# DUF4160 domain-containing protein (Bacillales): nanobody interface notes

Target, DUF4160 domain-containing protein: MPKISEFGGISIYLYYNDHDPPHFHVIYSELRTRIEIMTGEYLREDKPLPRTKEKDVIMWLDIHKGDMIKAWYECRCKEAPRKIPPLY

Starting nanobody, the first parent: EVQLVESGGGLVQTGGSLRLSCTASGSIANWLFLGWYRQVPGTQYELVAGIFDDGRTGYEDSVKGRFTISRDNAKNTLYLQMNSLKPEDTGMYYCAGYDSVYDEISWGQGTQVTVSS

Here is the predicted structure of the unmutated complex.
Amino acid sequence: MPKISEFGGISIYLYYNDHDPPHFHVIYSELRTRIEIMTGEYLREDKPLPRTKEKDVIMWLDIHKGDMIKAWYECRCKEAPRKIPPLY
Amino acid sequence: EVQLVESGGGLVQTGGSLRLSCTASGSIANWLFLGWYRQVPGTQYELVAGIFDDGRTGYEDSVKGRFTISRDNAKNTLYLQMNSLKPEDTGMYYCAGYDSVYDEISWGQGTQVTVSS
């Protein structure tokens, strides 16, 4: 499970063998959740991040959405995904 | 909104070849990724082959060496050349891609590939 980025105690991960729609995994403290790349919405039944951390992740995603989609497909094509700059 | 339409599916014997085409209703020049998925009924979609905007390609292990993905941006068409076909390649084949201009993932409606023994 490659780490794509890290900032503010937030770690962003992708899985090589994951299901559509494109999504990424967020770890913050004990919380683990999943966010759909195209919409920025949590996958169904997933717990939300604290609001300030959620705003950070969404801002980061908006800046890097194209690179995130590419990294998702790199994982699906069994290539090492690109790393993406942290928000800060 | 770009529409994707697959063609070229059919019934073929083991060892045979097919070439799938996926024609877009608009330009694919700005698409960051295009790929072929397949689905056997009762299973999840499997990415079979993909091609990036920079020309890199990737393949599922079971098709590597037998399938070749390519794109023709002038014709807005994605291709999948399938050689040395096996019964386990049977399924519905879909093209899909990410259009960075519209920030959208599009899927075709599928074309059936059936490989007989």

Structures and binding outcomes here are all computed from modeled complexes of target and binder; none of them is measured. Residues are numbered sequentially along each chain as shown, not by an antibody scheme.

## CDR3: the loop from S100 to E104, and Y98

The first variant carries the mutation E104I, late in the binder's CDR3. In the parent, E104 only grazes the target's M38. Annotation for E104I: probably a neutral change. I104 makes the same marginal contact with M38, so swapping a charge for a greasy side chain probably matters little at the rim of the interface. The parent stays as it is.

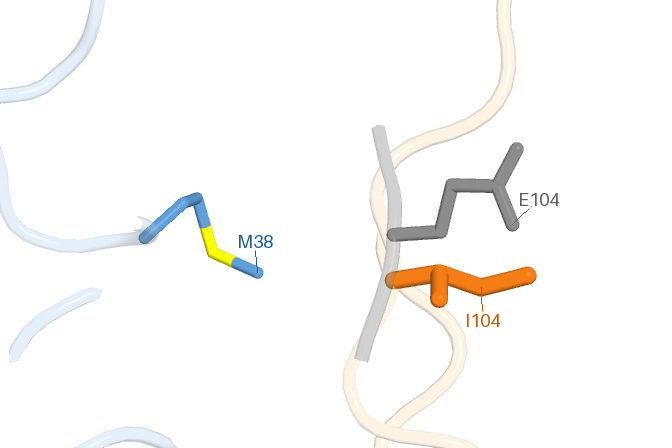
E104I in close-up, with the old side chain in gray, the new one in orange and the target's M38 in blue. Here and below, any dashes link polar atoms that lie close in one sampled model; the discussion ignores those that don't recur across predictions.

Y98F changes an aromatic residue at the start of CDR3. The parent's Y98 lies against M38 and I69 of the target. It is the Y98F variant whose binding is assessed here, and that binding is predicted to be weaker than the parent's. F98 keeps both neighbors and the aromatic ring, so the contacts alone don't explain the loss. The missing hydroxyl is the only chemical difference, and it may be useful here. The mutation is not kept.

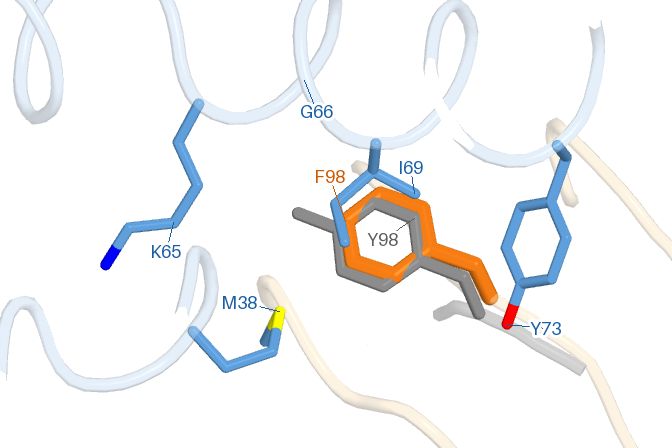
Y98F in close-up, with the target's M38, K65, G66, I69 and Y73 drawn.

D103S removes a negative charge from CDR3. In the parent, D103 forms a salt bridge with the target's K65. Effect of D103S on target engagement: predicted to be comparable to the parent. S103 has no charge to offer K65 and makes only a slight contact with M38. The salt bridge therefore seems to add little overall in this model. The parent keeps D103.

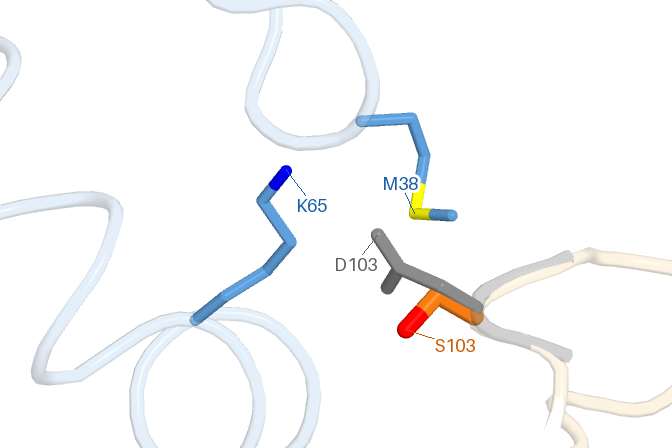
D103S in close-up, with the target's M38 and K65 drawn.

S100V puts a branched, greasy side chain in the middle of CDR3. The parent's S100 has no steady contact with the target. Annotation for S100V: probably a neutral change. V100 has no steady contact either, which fits a side chain that takes no direct part in binding. The parent is unchanged.

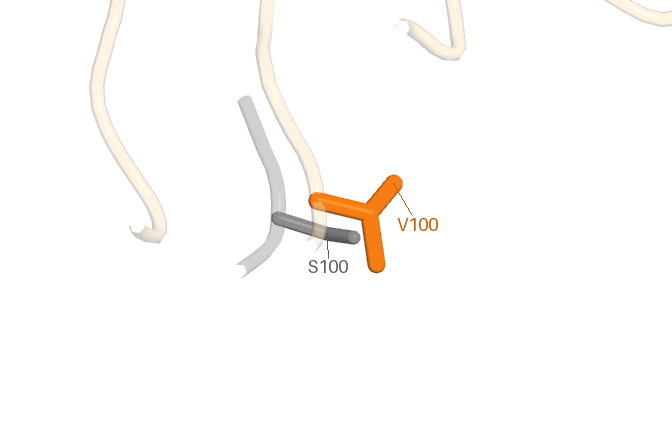
S100V in close-up; no target residue is close enough to be drawn.

## CDR2 and CDR3: F52 and D103

F52Y adds a single hydroxyl to a CDR2 phenylalanine. In the parent, F52 nestles among Y73, E74 and C77 on one of the target's helices. It is the F52Y variant whose binding is assessed here, and that binding is predicted to be much weaker than the parent's. The model no longer settles on a reliable arrangement, so there are no new contacts to read. One possibility is that the closely packed site has no room for the extra polar group. F52 stays.

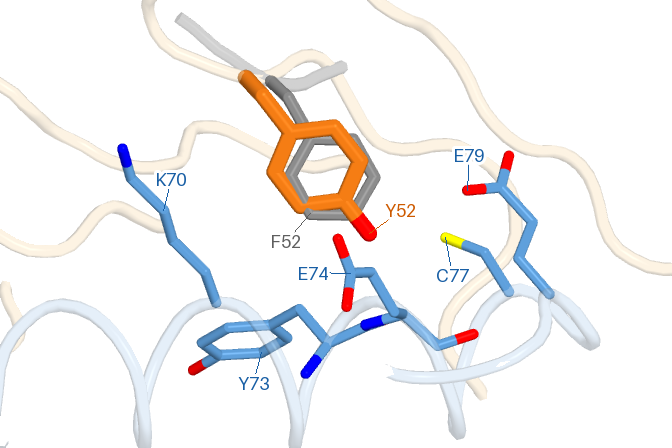
F52Y in close-up, with the target's K70, Y73, E74, C77 and E79 drawn.

D103P returns to the CDR3 aspartate that pairs with the target's K65, this time replacing it with proline. Effect of D103P on target engagement: predicted to be much reduced relative to the parent. No dependable complex emerges from the model. Losing the charge is unlikely to be the whole story, since serine is tolerated at the same position. Proline's rigid backbone, which could disturb the shape of the loop, is a more likely cause. D103 is retained.

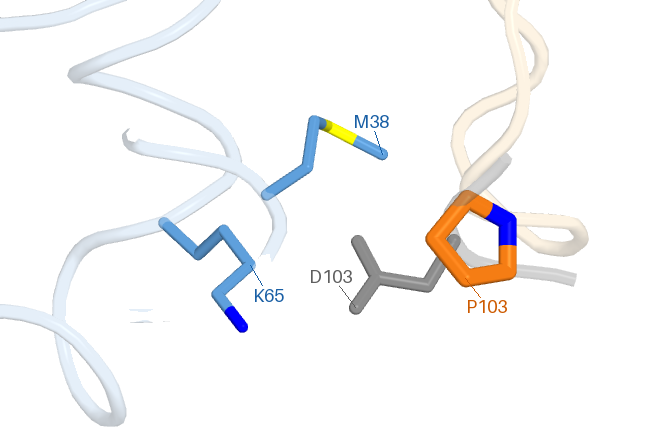
D103P in close-up, with the target's M38 and K65 drawn.

## CDR1 and CDR2: the aromatic residues

F33K replaces a CDR1 phenylalanine with lysine. The parent's F33 rests against the target's Y73 and C77. Annotation for F33K: probably a much worse binder. The model gives no trustworthy placement for this variant. A likely reason is that lysine brings a positive charge to a spot where the parent has an aromatic ring in a largely nonpolar contact. The mutation is dropped.

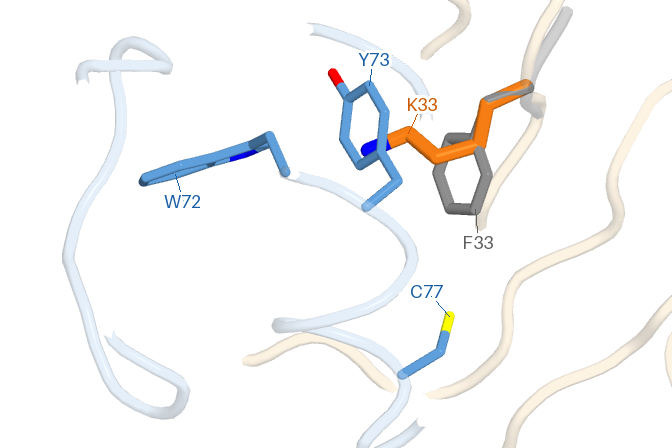
F33K in close-up, with the variant laid onto the earlier design's pose and the target's W72, Y73 and C77 drawn.

W31F exchanges one aromatic residue for a smaller one, also in CDR1. W31 has no steady contact with the target in the parent. It is the W31F variant whose binding is assessed here, and that binding is predicted to be stronger than the parent's. F31 makes no steady contact either, so the interface doesn't explain the gain. An indirect effect on the loop is possible, but nothing in the contacts shows it. W31F is carried forward, and the parent now has F31.

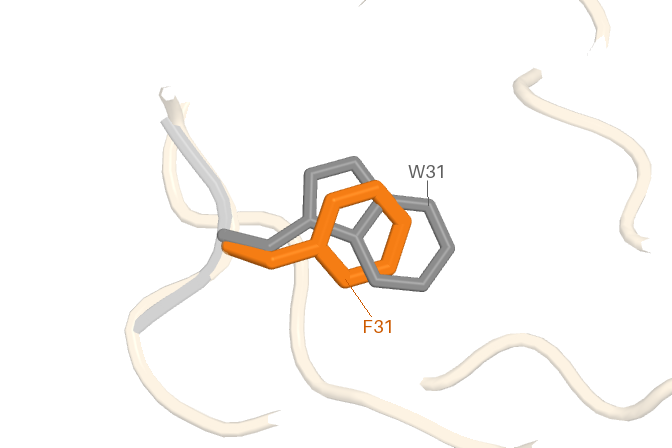
W31F in close-up; no target residue is close enough to be drawn.

F52V trims the CDR2 phenylalanine that sits among the target's Y73, E74 and C77. Effect of F52V on target engagement: predicted to be much reduced relative to the parent. V52 loses Y73 altogether and only brushes E74 and C77. Elsewhere, the binder's D54 comes near E74, which has the same charge, while R56 moves away from K70, another like-charged pair. The main reason is probably that valine is too small, and not aromatic, to fill the space F52 occupied. The parent keeps F52.

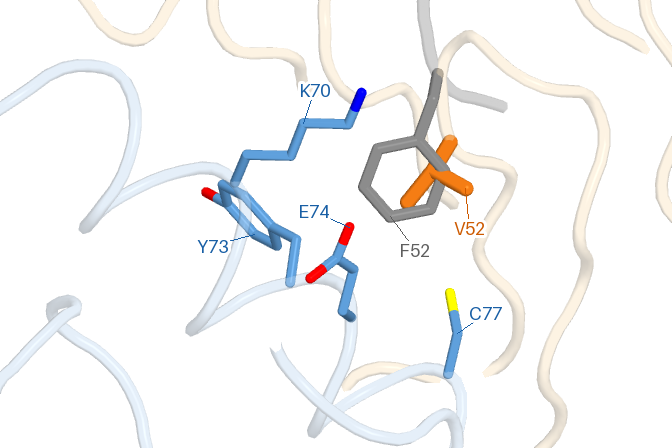
F52V in close-up, with the target's K70, Y73, E74 and C77 drawn.

## CDR3 and CDR1: I105 and F33

I105F enlarges a greasy residue near the end of CDR3. The parent's I105 packs against the target's P22 and M38. Annotation for I105F: probably a neutral change. F105 keeps M38 but exchanges P22 for Y73. Around it, the binder's Y37 gains a hydrogen bond with Y73, L47 reaches Y73 and F52 reaches K70, while F33 loses C77. The gains and losses seem to balance out. I105 remains in the parent.

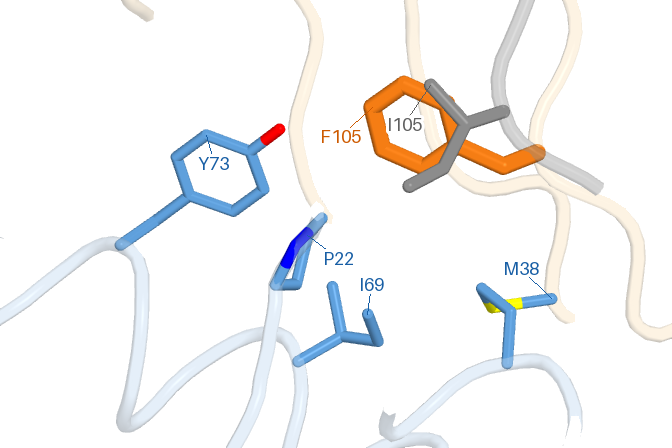
I105F in close-up, with the target's P22, M38, I69 and Y73 drawn.

F33N tests a small polar side chain at the CDR1 position that covers the target's Y73 and C77. It is the F33N variant whose binding is assessed here, and that binding is predicted to be much weaker than the parent's. The model again finds no arrangement it can support with confidence. Asparagine is uncharged, so charge can't be the only problem at this position; the loss of a large aromatic surface is a plausible common cause. F33 stays.

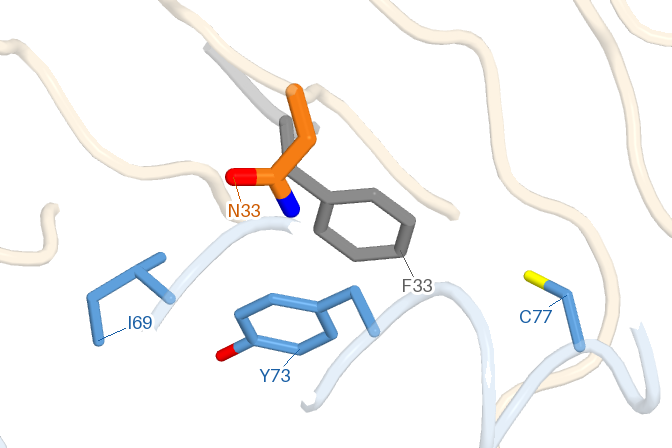
F33N in close-up, with the target's I69, Y73 and C77 drawn.

F33W keeps an aromatic side chain at the same position but makes it larger. The starting contacts are again Y73 and C77 of the target. Effect of F33W on target engagement: predicted to be reduced relative to the parent. W33 still packs against Y73 but loses C77, and the binder's F52 picks up a contact with K70. The extra bulk probably fits this site less well than phenylalanine does. The mutation is not adopted.

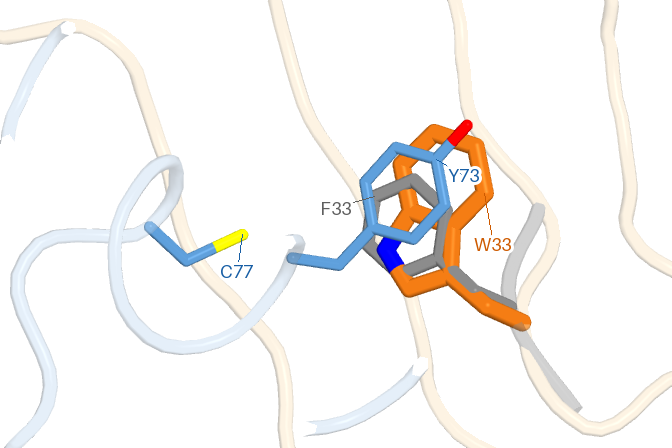
F33W in close-up, with the target's Y73 and C77 drawn.

## CDR2 and CDR1: G58 and L32

G58L gives a side chain to a CDR2 glycine that makes only a faint contact with the target's C77. Annotation for G58L: probably a much worse binder. L58 itself gains contacts, packing against E74, C77 and E79, but the whole binder shifts. F33 loses C77, Y37 loses D20, and R56 is no longer near the like-charged K70. The added bulk probably pushes the binder out of its preferred position. G58 is kept.

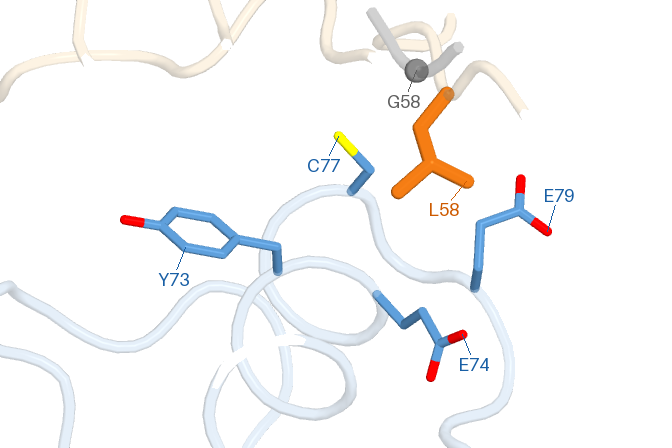
G58L in close-up, with the target's Y73, E74, C77 and E79 drawn.

L32E brings a negative charge to CDR1. The parent's L32 packs against G66 and K70 of the target. It is the L32E variant whose binding is assessed here, and that binding is predicted to be on par with the parent's. E32 stays beside K70 but leaves G66, and the salt bridge between the binder's R56 and the target's E79 disappears. Having an acid near a lysine may offset what is lost elsewhere. The parent keeps L32.

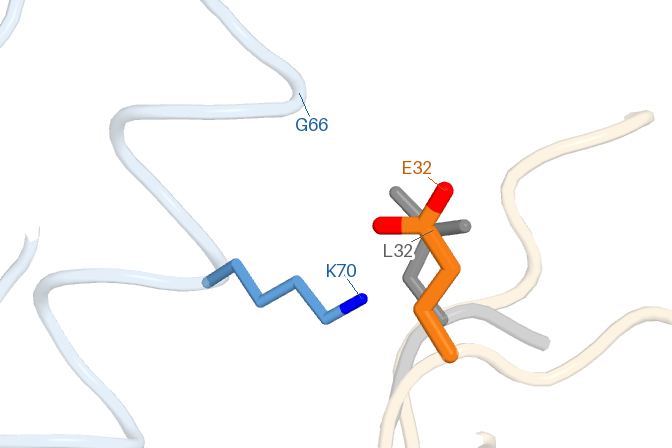
L32E in close-up, with the target's G66 and K70 drawn.

L32F places an aromatic ring at that same position, next to the target's G66 and K70. Effect of L32F on target engagement: predicted to be improved relative to the parent. F32 packs against K70 and E74, and the binder's Y98 now also touches K70 and Y73. In exchange, Y37 loses D20, D53 loses its salt bridge with K70, and R56 moves away from K70. The broader aromatic contact along the helix probably outweighs these losses. L32F is carried forward, so the parent now has both F31 and F32.

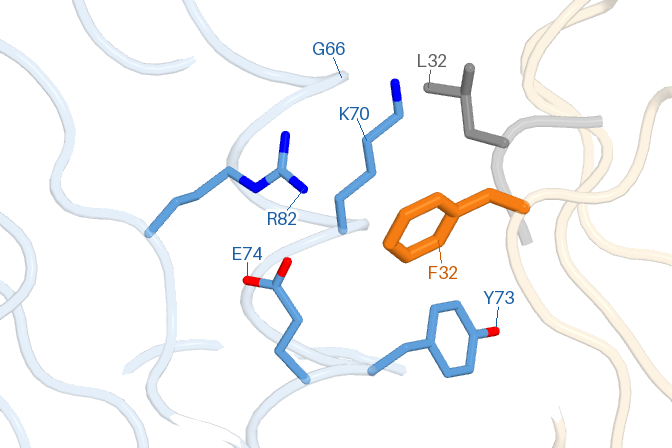
L32F in close-up, with the target's G66, K70, Y73, E74 and R82 drawn.

## CDR2 and CDR3: R56, S100 and Y98

R56L removes a positive charge from CDR2. In the current parent, R56 forms a salt bridge with the target's E79. Annotation for R56L: probably a much worse binder. L56 still lies against E79 but can't pair with its charge. The pose shifts, and Y98 loses K70. Leucine is a poor partner for an acidic residue, which probably accounts for at least part of the drop. R56 stays.

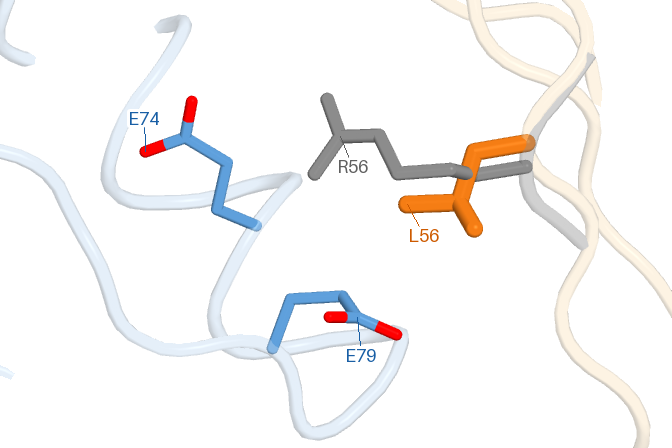
R56L in close-up, with the target's E74 and E79 drawn.

S100V is tried again, now on the parent with F31 and F32, where S100 lightly touches the target's K70. It is the S100V variant whose binding is assessed here, and that binding is predicted to be on par with the parent's. V100 makes the same light contact, so this position still seems to be peripheral. The parent keeps S100.

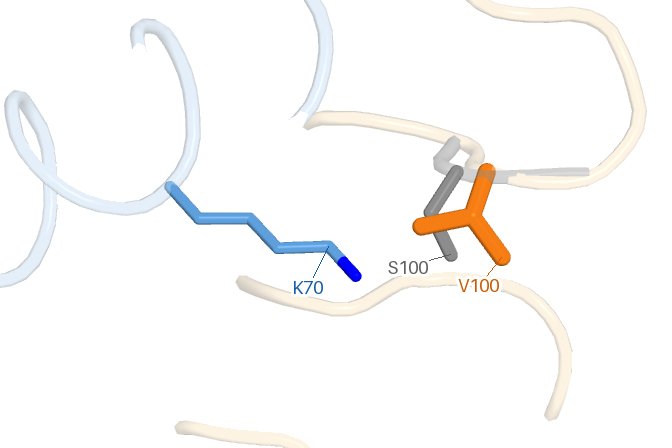
S100V on the updated parent in close-up, with the target's K70 drawn.

Y98V shrinks the CDR3 tyrosine, which now packs against I69, K70 and Y73 of the target. Effect of Y98V on target engagement: predicted to be reduced relative to the parent. V98 keeps I69 and Y73 but loses K70. The binder's Y37 gains packing and a hydrogen bond with D20, and I105 gains Y73, yet these don't make up the difference. Valine probably offers too little surface here. Y98 is retained.

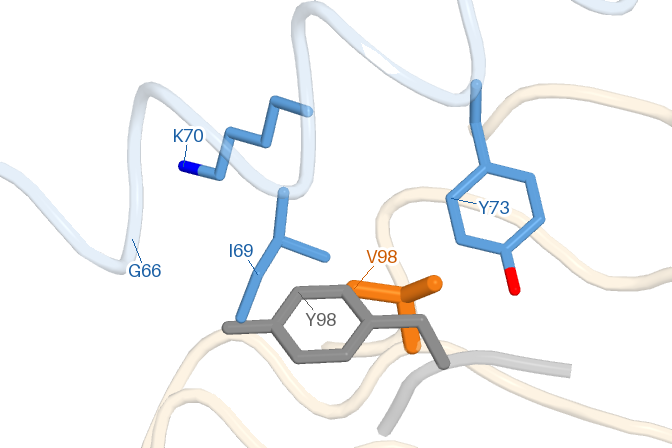
Y98V in close-up, with the target's G66, I69, K70 and Y73 drawn.

## The final design

The best design is W31F/L32F, predicted to bind far better than the starting nanobody.

Final nanobody: EVQLVESGGGLVQTGGSLRLSCTASGSIANFFFLGWYRQVPGTQYELVAGIFDDGRTGYEDSVKGRFTISRDNAKNTLYLQMNSLKPEDTGMYYCAGYDSVYDEISWGQGTQVTVSS

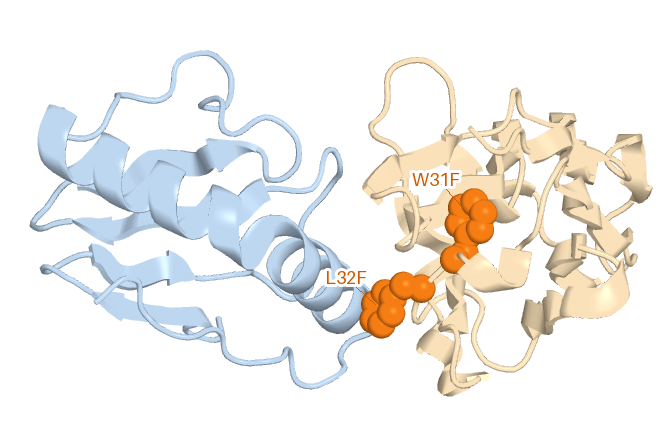
The whole final complex, with the target in pale blue, the binder in pale orange and the side chains that differ from the start, F31 and F32, as orange spheres.

## What this target wants from a binder

The predictions favor an aromatic surface laid against the target helix that carries I69, K70, Y73, E74 and C77. F33 and F52 are its most sensitive parts. At 33, lysine, asparagine and tryptophan are all predicted to be worse, so the site seems to want an aromatic ring of phenylalanine's size. At 52, both tyrosine and valine are strongly disfavored, which argues against adding a hydroxyl or losing bulk.

Position 32 is more forgiving: glutamate matches leucine, and phenylalanine improves on it. At 98, tyrosine is favored over both phenylalanine and valine, which suggests that its ring and its hydroxyl both help. Position 31 favors phenylalanine over tryptophan, for reasons the contacts don't show.

Charge matters most clearly at R56, which faces the acidic E79, although the one mutation tested there also shifts the pose. The D103 salt bridge with K65 looks dispensable, since serine does as well, but proline at that position is best avoided. G58 is best left small. Positions 100 and 104 tolerate the changes tried and offer little to gain so far, while 105 accepts either isoleucine or phenylalanine.